# Fitting a minibinder to an Enterobacteriaceae prophage protein

A phenylalanine stands out on this target, a prophage protein from Enterobacteriaceae. Its ring lies in a largely helical surface of aliphatic side chains and scattered charges, which a 92-residue minibinder meets with its first two helices. All structures and binding outcomes here are computed predictions, with no measured affinities behind them.

Target sequence: MKTFKSLTLEPEIAFRQIAVMIESGLIFSVVDGEDSSDLSDCIFHLAMQYAEAAHDYARESRKNENSSRNA

Starting binder: SETLLEKIFRAGFKVLIERLNRKVDENAGSEDEEAVEKVAASIALRLFRKMVELGLYEILKEEAKKYYPKLGPRFKKIVERVYDKVVKEKEN

This is the structural model for those sequences.
């Protein structure tokens, strides 16, 4: 599990930031060239890591909410 | 120090801005001039907006200031217009 210093793991915000990261990678890929391709690959990989971290955070938060509810 | 996301966008800004500047310069005076400038402006605007949305406004300011004096006159005007638009959007 990985965390991101400047990015929140709250699902609503994380989904938006992931979309922005993907759009940025697509922008880099439009400018043809080896360096541009490497940059898009890096940001897509980072977006995948962010999605995994946000998923784990949301799962843990849901478990805590369920535990807080009385039987 | 700098995060990986910040490093990626510094490198991406450099690569993209240098290539757009070259493309605009290469097509100055040609039949494609207006179309090339429109595409370059669109790409720059999208990048600058994404940087602001990702919390990278300080990086955007630094890189824009760094590369602006190095740009050809046509792309310089484009970057100036696009940057001013994005700054205004952020302030509102």
């Amino acid at each position: 599990m990985k965390t991101f210093k400047s990015l929140t793991l709250e699902p609503e915000i994380a989904f938006r930031q992931i979309a922005v990261m993907i759009e940025s990678g697509l922008i880099f890929s439009v400018v043809d060239g080896e360096d541009s391709s490497d940059l898009s690959d890096c940001i897509f990989h980072l977006a995948m890591q962010y999605a995994e971290a946000a998923h784990d955070y949301a799962r843990e938060s849901r478990k805590n909410e369920n535990s807080s509810r009385n039987a | 120090s700098e995060t990986l996301l910040e490093k990626i966008f510094r490198a991406g800004f450099k690569v993209l801005i240098e290539r757009l500047n070259r493309k605009v310069d290469e097509n100055a005076g040609s039949e494609d001039e207006e179309a090339v400038e429109k595409v370059a402006a669109s790409i720059a605007l999208r990048l600058f907006r994404k940087m602001v949305e990702l919390g990278l406004y300080e990086i955007l300011k630094e890189e824009a200031k760094k590369y602006y004096p190095k740009l050809g006159p046509r792309f310089k005007k484009i970057v100036e217009r696009v940057y001013d638009k994005v700054v205004k959007e952020k302030e509102n």

That ring is target Phe28. Binder helix 1 sets Phe9 against it, with Leu5 and Ile8 covering target Cys42, Ile43 and Leu46. Helix 2 reaches it with Leu47 and continues toward target Val20 and Met21. Each candidate is made from the parent sequence, meaning the best design so far.

## Helix 2, from target Val20 to Phe28

The first candidate is Leu54Phe, which replaces a leucine resting on target Val20 and Met21. It is predicted to bind worse. The new complex cannot be placed reliably, so it is only an inference that a rigid ring suits this spot less well than leucine.

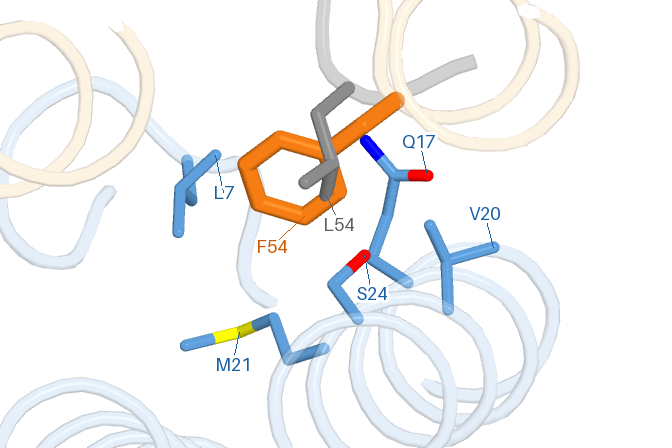
Leu54Phe beside target Gln17, Val20 and Met21, with the old side chain in gray, the new one in orange and target residues in blue. The close-ups each come from a single predicted structure, whose polar contacts are dashed; the discussion ignores those that don't recur across predictions.

Leu47Phe + Lys50Ala changes the leucine on target Phe28 and a lysine that lies against target Val20 and forms a salt bridge with Glu23. Predicted affinity rises, and this becomes the parent sequence. Phe47 keeps the Phe28 contact, Ala50 only grazes target Val20 and Ser24, and binder Arg46 eases off target Ile27. Binder Glu53 gains a salt bridge with target Arg16 and is no longer near the like charge of Glu23. Aromatic packing and better charge pairing may both help, but neither mutation can be credited alone.

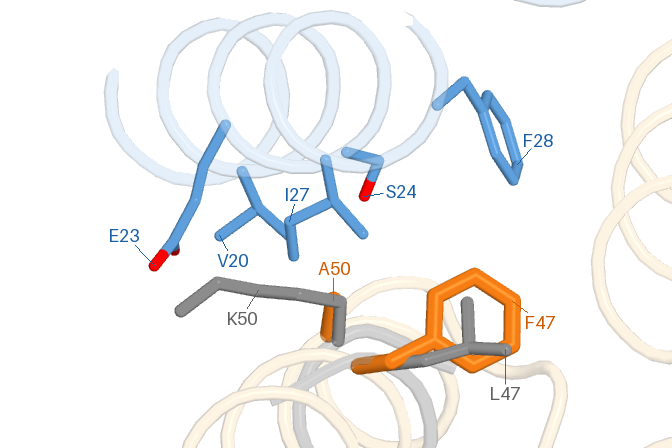
Leu47Phe + Lys50Ala with target Val20, Glu23, Ser24, Ile27 and Phe28.

Arg46Ala trims an arginine that now just brushes target Glu23 and Ile27. Predicted binding is reduced. Alanine brushes the same residues, and binder Arg19 even gains a salt bridge with target Asp32, so the contacts do not explain the loss. A longer-range attraction to Glu23 may be missing.

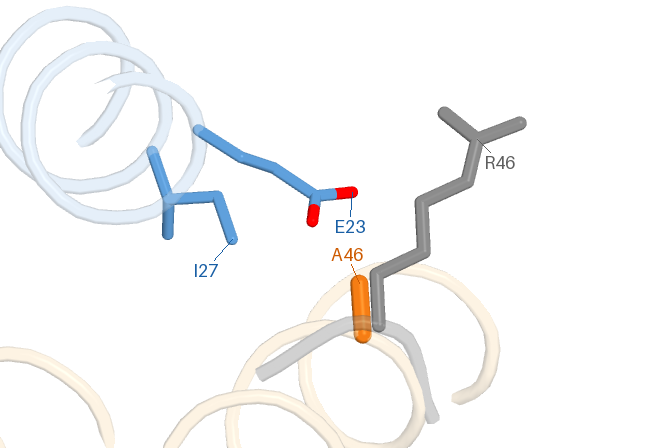
Arg46Ala opposite target Glu23 and Ile27.

Ala50Leu + Leu54His enlarges the alanine near target Val20 and Ser24 and replaces the leucine now seated on target Gln17, Val20 and Met21. The candidate is far inferior by the score, and its binding geometry is uncertain. Polar histidine on a greasy patch is a plausible cause, though Leu50 may contribute.

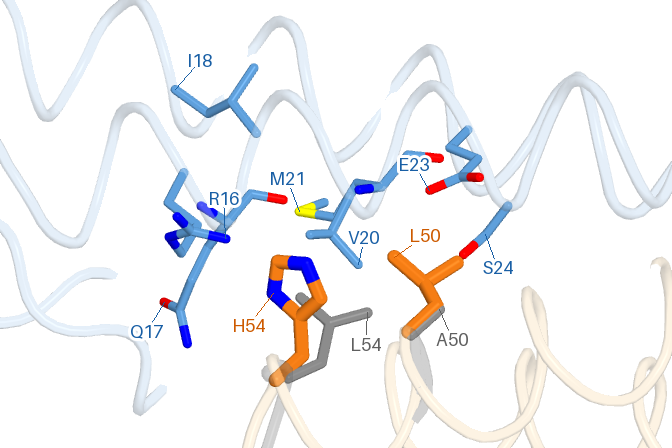
Ala50Leu + Leu54His laid onto the parent's pose, near target Gln17, Val20, Met21 and Ser24.

Phe47Trp offers target Phe28 a larger ring than the one already against it. Predicted binding is essentially unchanged, and Phe47 stays. The indole spreads across target Ser24, Ile27 and Phe28, while binder Val15 reaches Phe28 and Arg46 returns to Ile27. There seems to be room here, but filling it brings no clear benefit.

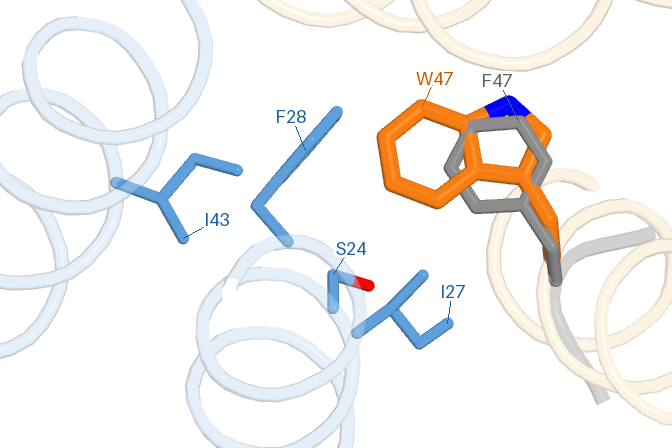
Phe47Trp among target Ser24, Ile27, Phe28 and Ile43.

## Helix 1 at target Leu46

Leu5Ile swaps the leucine lying on target Leu46 for its isomer. Predicted affinity falls sharply. Ile5 contacts target Phe4, Ile43 and Leu46, but binder Ile8 loses its hold on Ile43. Branching next to the backbone may disturb the neighbouring packing, and isoleucine also favors a helix less than leucine does.

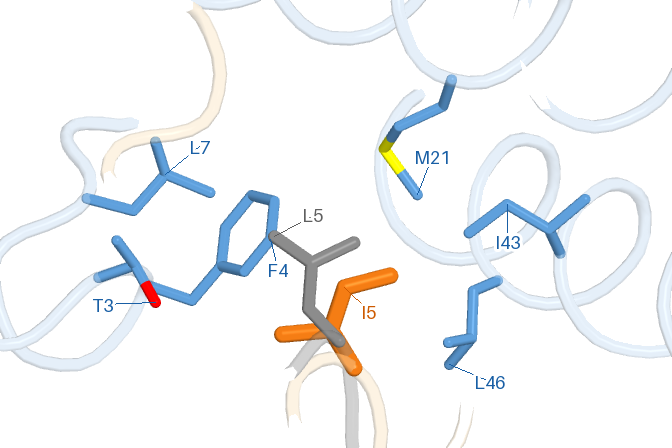
Leu5Ile with target Phe4, Ile43 and Leu46.

## Helix 2 opposite target Glu23 and Ser24

Arg46Ser puts a small polar residue in place of the arginine skimming target Glu23 and Ile27. The mutation is predicted to be strongly deleterious. The contacts remain just as faint and offer no explanation. Like alanine, serine removes the positive charge, and its lower helix propensity could account for the larger penalty.

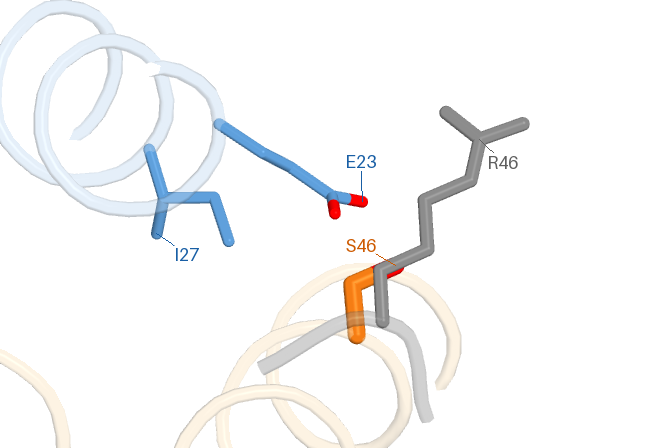
Arg46Ser facing target Glu23 and Ile27.

Ala50Trp introduces the largest side chain where a methyl group lightly meets target Val20 and Ser24. This candidate is predicted to bind far worse. No dependable arrangement of the complex emerges, but the indole is probably too bulky to fit between the helices.

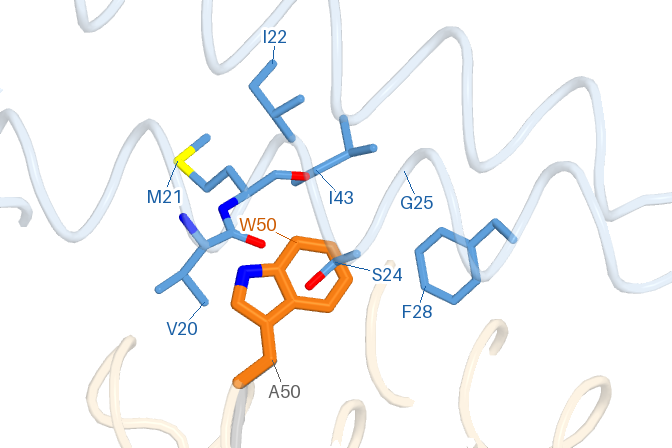
Ala50Trp superposed on the parent's pose, with target Val20, Met21, Ser24 and Phe28.

## Helix 1 along target Val31 and Leu39

Leu16Phe alters a leucine that bears on target Ile27 and Val31. It is predicted to be neutral, and the parent sequence is kept. The ring makes only glancing contact with Val31, while binder Val15 picks up target Asp32, so loss and gain may roughly cancel.

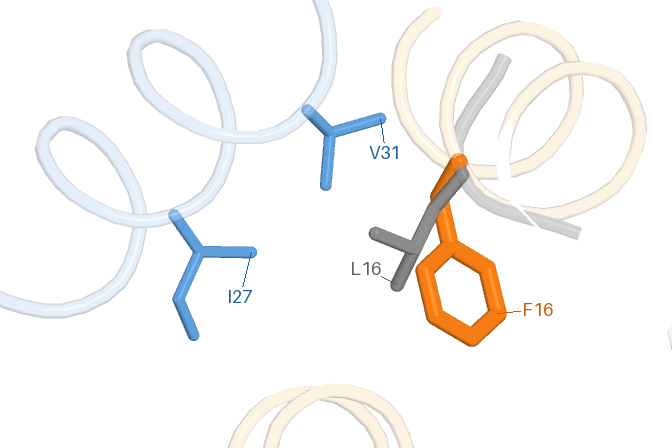
Leu16Phe next to target Ile27 and Val31.

Ala11Met lengthens a side chain that scarcely reaches target Leu39. The candidate is inferior by the score. Methionine does settle on Leu39, and binder Arg46 regains target Ile27, so the contacts leave the result unexplained. Perhaps the added packing does not repay the cost of ordering a flexible chain.

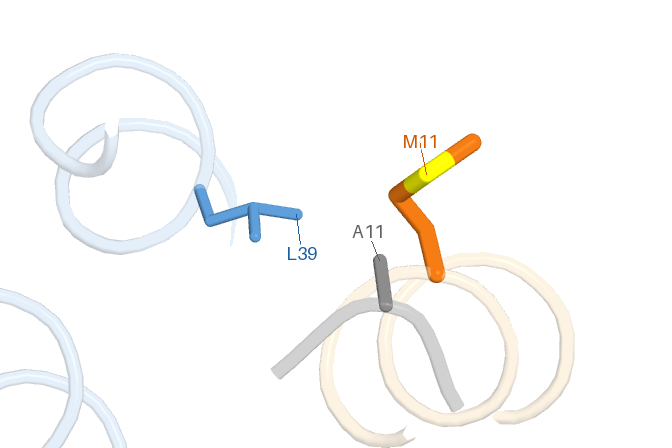
Ala11Met beside target Leu39.

Gly12Ser adds a side chain where the binder only just meets target Phe28 and Leu39. Predicted affinity falls. Both Ser12 and binder Leu16 now press on Phe28. Glycine may let the helix approach closely, whereas serine takes up space and brings a hydroxyl into nonpolar surroundings.

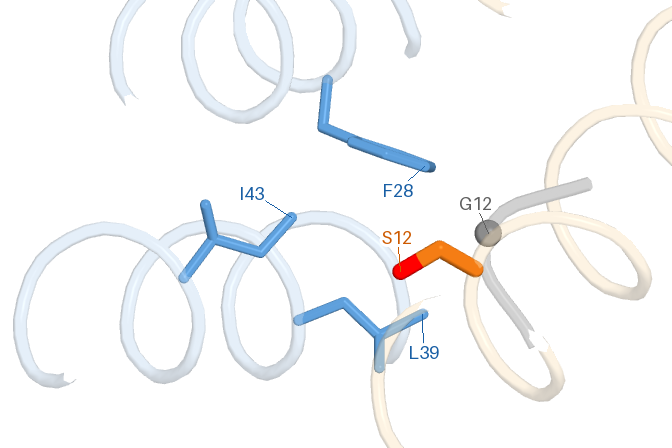
Gly12Ser with target Phe28, Leu39 and Ile43.

## The flanks at target Met21 and Leu39

Leu54Arg places a charge where leucine covers target Gln17, Val20 and Met21. Predicted binding is greatly reduced, and the binder's placement is unreliable. Burying a charge, with target Arg16 nearby, is probably costly. Together with the phenylalanine and histidine candidates, this suggests a preference for a medium-sized aliphatic group.

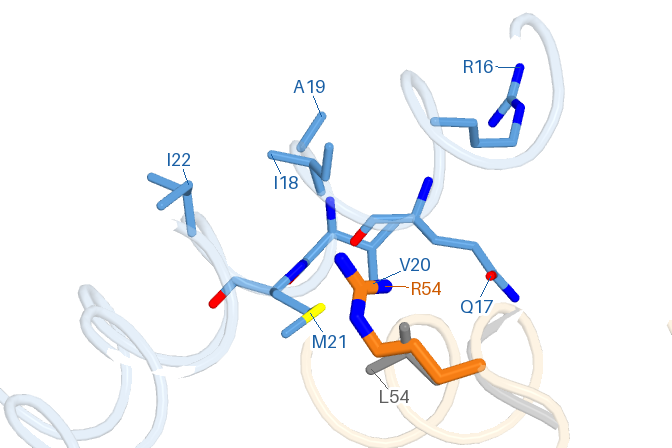
Leu54Arg laid onto the parent's pose, near target Arg16, Gln17, Val20 and Met21.

Ala11Arg places a charge where alanine lightly touches target Leu39. The mutation is predicted to be beneficial and joins the parent sequence. Arg11 lies along Leu39, while binder Glu53 loses its backbone hydrogen bond to target Gln17. Methionine also reaches Leu39, so the difference probably comes from the positive tip, which complements nearby target Asp35 and Asp38.

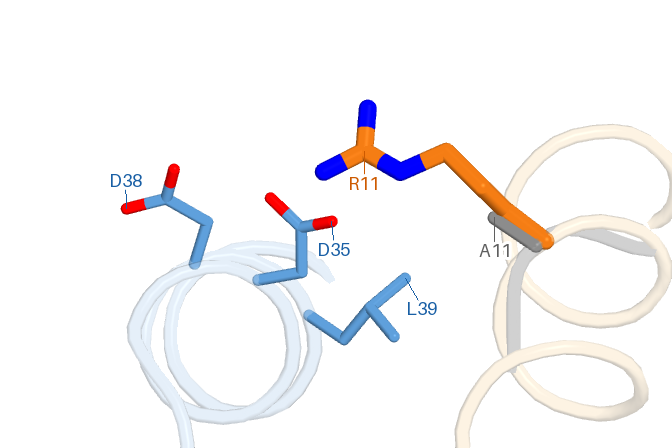
Ala11Arg with target Asp35, Asp38 and Leu39.

## The centre, around target Ser24 and Phe28

Val15Ile + Phe47Trp changes a helix 1 valine on target Ser36 and Leu39, along with the helix 2 ring now on target Ile27 and Phe28. The pair is predicted to bind worse. Trp47 again spans Ser24, Ile27 and Phe28, but Ile15 merely skims target Asp35 and Leu39. Since Phe47Trp alone is neutral, Ile15 is the likelier cause, although that comparison comes from an earlier parent sequence.

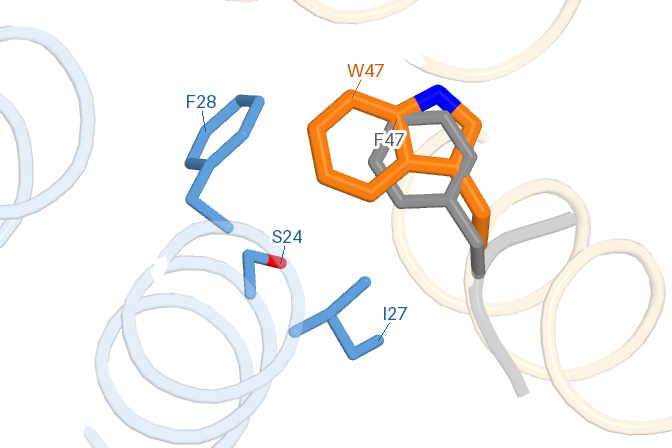
The Phe47Trp mutation of this pair, with target Ser24, Ile27 and Phe28.

Ala50Ile builds out the alanine that grazes target Val20 and Ser24. Predicted affinity is about the same, so alanine is retained. Ile50 nestles against target Val20, Glu23 and Ser24, and binder Arg46 meets Glu23, but binder Phe47 slips off target Ile27. Moderate bulk appears to be tolerated, at the price of packing elsewhere.

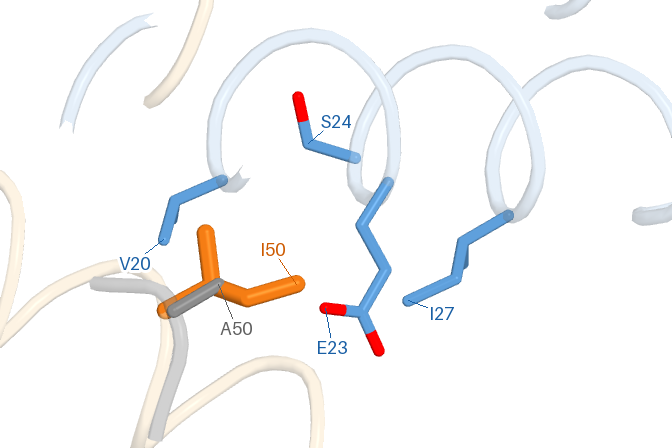
Ala50Ile facing target Val20, Glu23, Ser24 and Ile27.

## The rim, at the target's loops

Thr3Glu changes a binder loop residue in marginal contact with target Lys5 and Ser6. The candidate is far inferior by the score. Glu3 finds no stable partner despite the nearby lysine, and binder Glu53 recovers its backbone hydrogen bond to target Gln17. These contacts do not account for so large a drop; a disturbed start to helix 1 is one possibility.

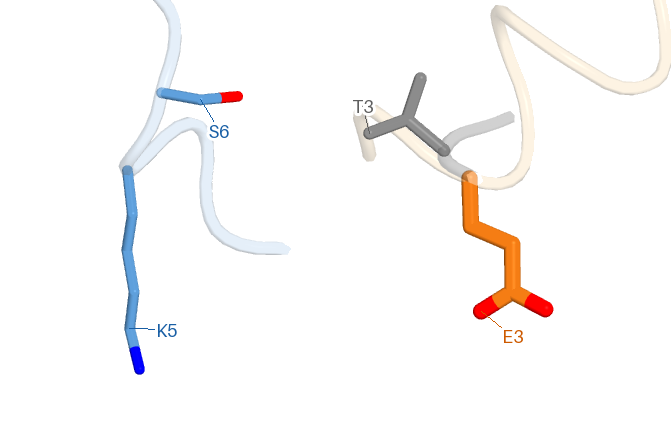
Binder Thr3Glu near target Lys5 and Ser6.

Arg19Trp replaces a helix 1 arginine that lies on target Val31 and Asp32 and hydrogen-bonds to the Asp32 backbone. Predicted binding is improved, and the mutation is kept. Trp19 covers target Val30 and Val31, while binder Leu16 gives up Val31. Shielding the valines with a broad ring probably outweighs the lost hydrogen bond.

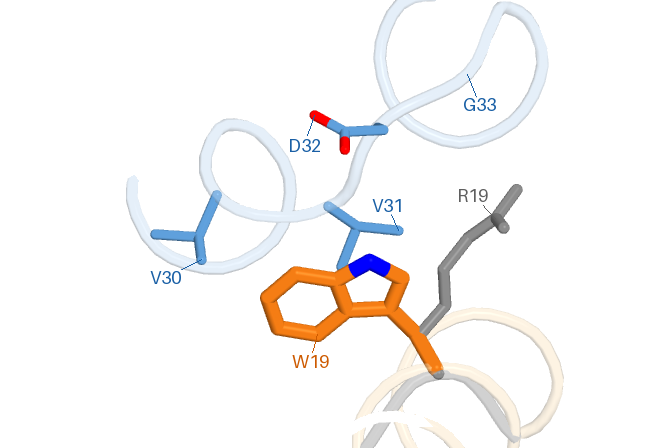
Arg19Trp with target Val30, Val31, Asp32 and Gly33.

## The whole interface

The best design carries Ala11Arg + Arg19Trp + Leu47Phe + Lys50Ala and is predicted to bind far better than the start. Its interface is modelled with confidence and includes a salt bridge from binder Arg11 to target Asp35.

Final binder: SETLLEKIFRRGFKVLIEWLNRKVDENAGSEDEEAVEKVAASIALRFFRAMVELGLYEILKEEAKKYYPKLGPRFKKIVERVYDKVVKEKEN

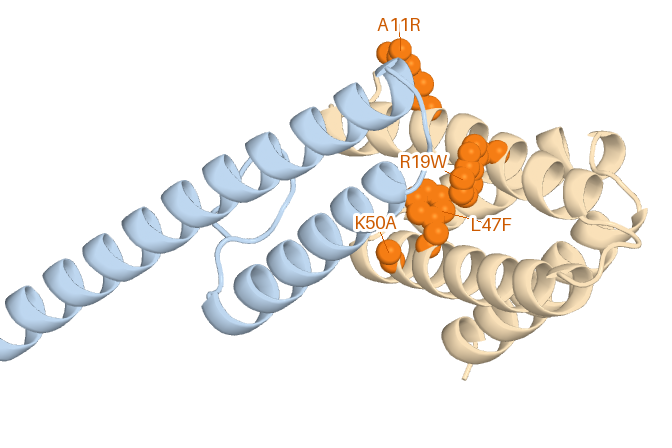
The final complex, with the target in pale blue, the binder in pale orange and side chains that differ from the start as orange spheres.

The predictions favor a hydrophobic centre, with binder Ile8, Phe9 and Phe47 around target Phe28 and glycine leaving room at position 12. Around it they favor aliphatic residues of particular shapes: Leu5 on target Leu46, Leu54 on target Val20 and Met21, and probably Val15 on target Ser36 and Leu39. At the edges they favor tryptophan at 19 over target Val30 and Val31, and complementary charges, with Arg11 facing target Asp35 and Glu53 facing target Arg16. Binder position 50 accepts alanine or isoleucine.

The changes to avoid in the binder are tryptophan at 50, a ring or positive charge at 54, isoleucine at 5, methionine at 11 and serine at 12. Its Thr3 and Arg46 are also worth keeping: they hardly contact the target, yet every replacement tried lowers predicted affinity.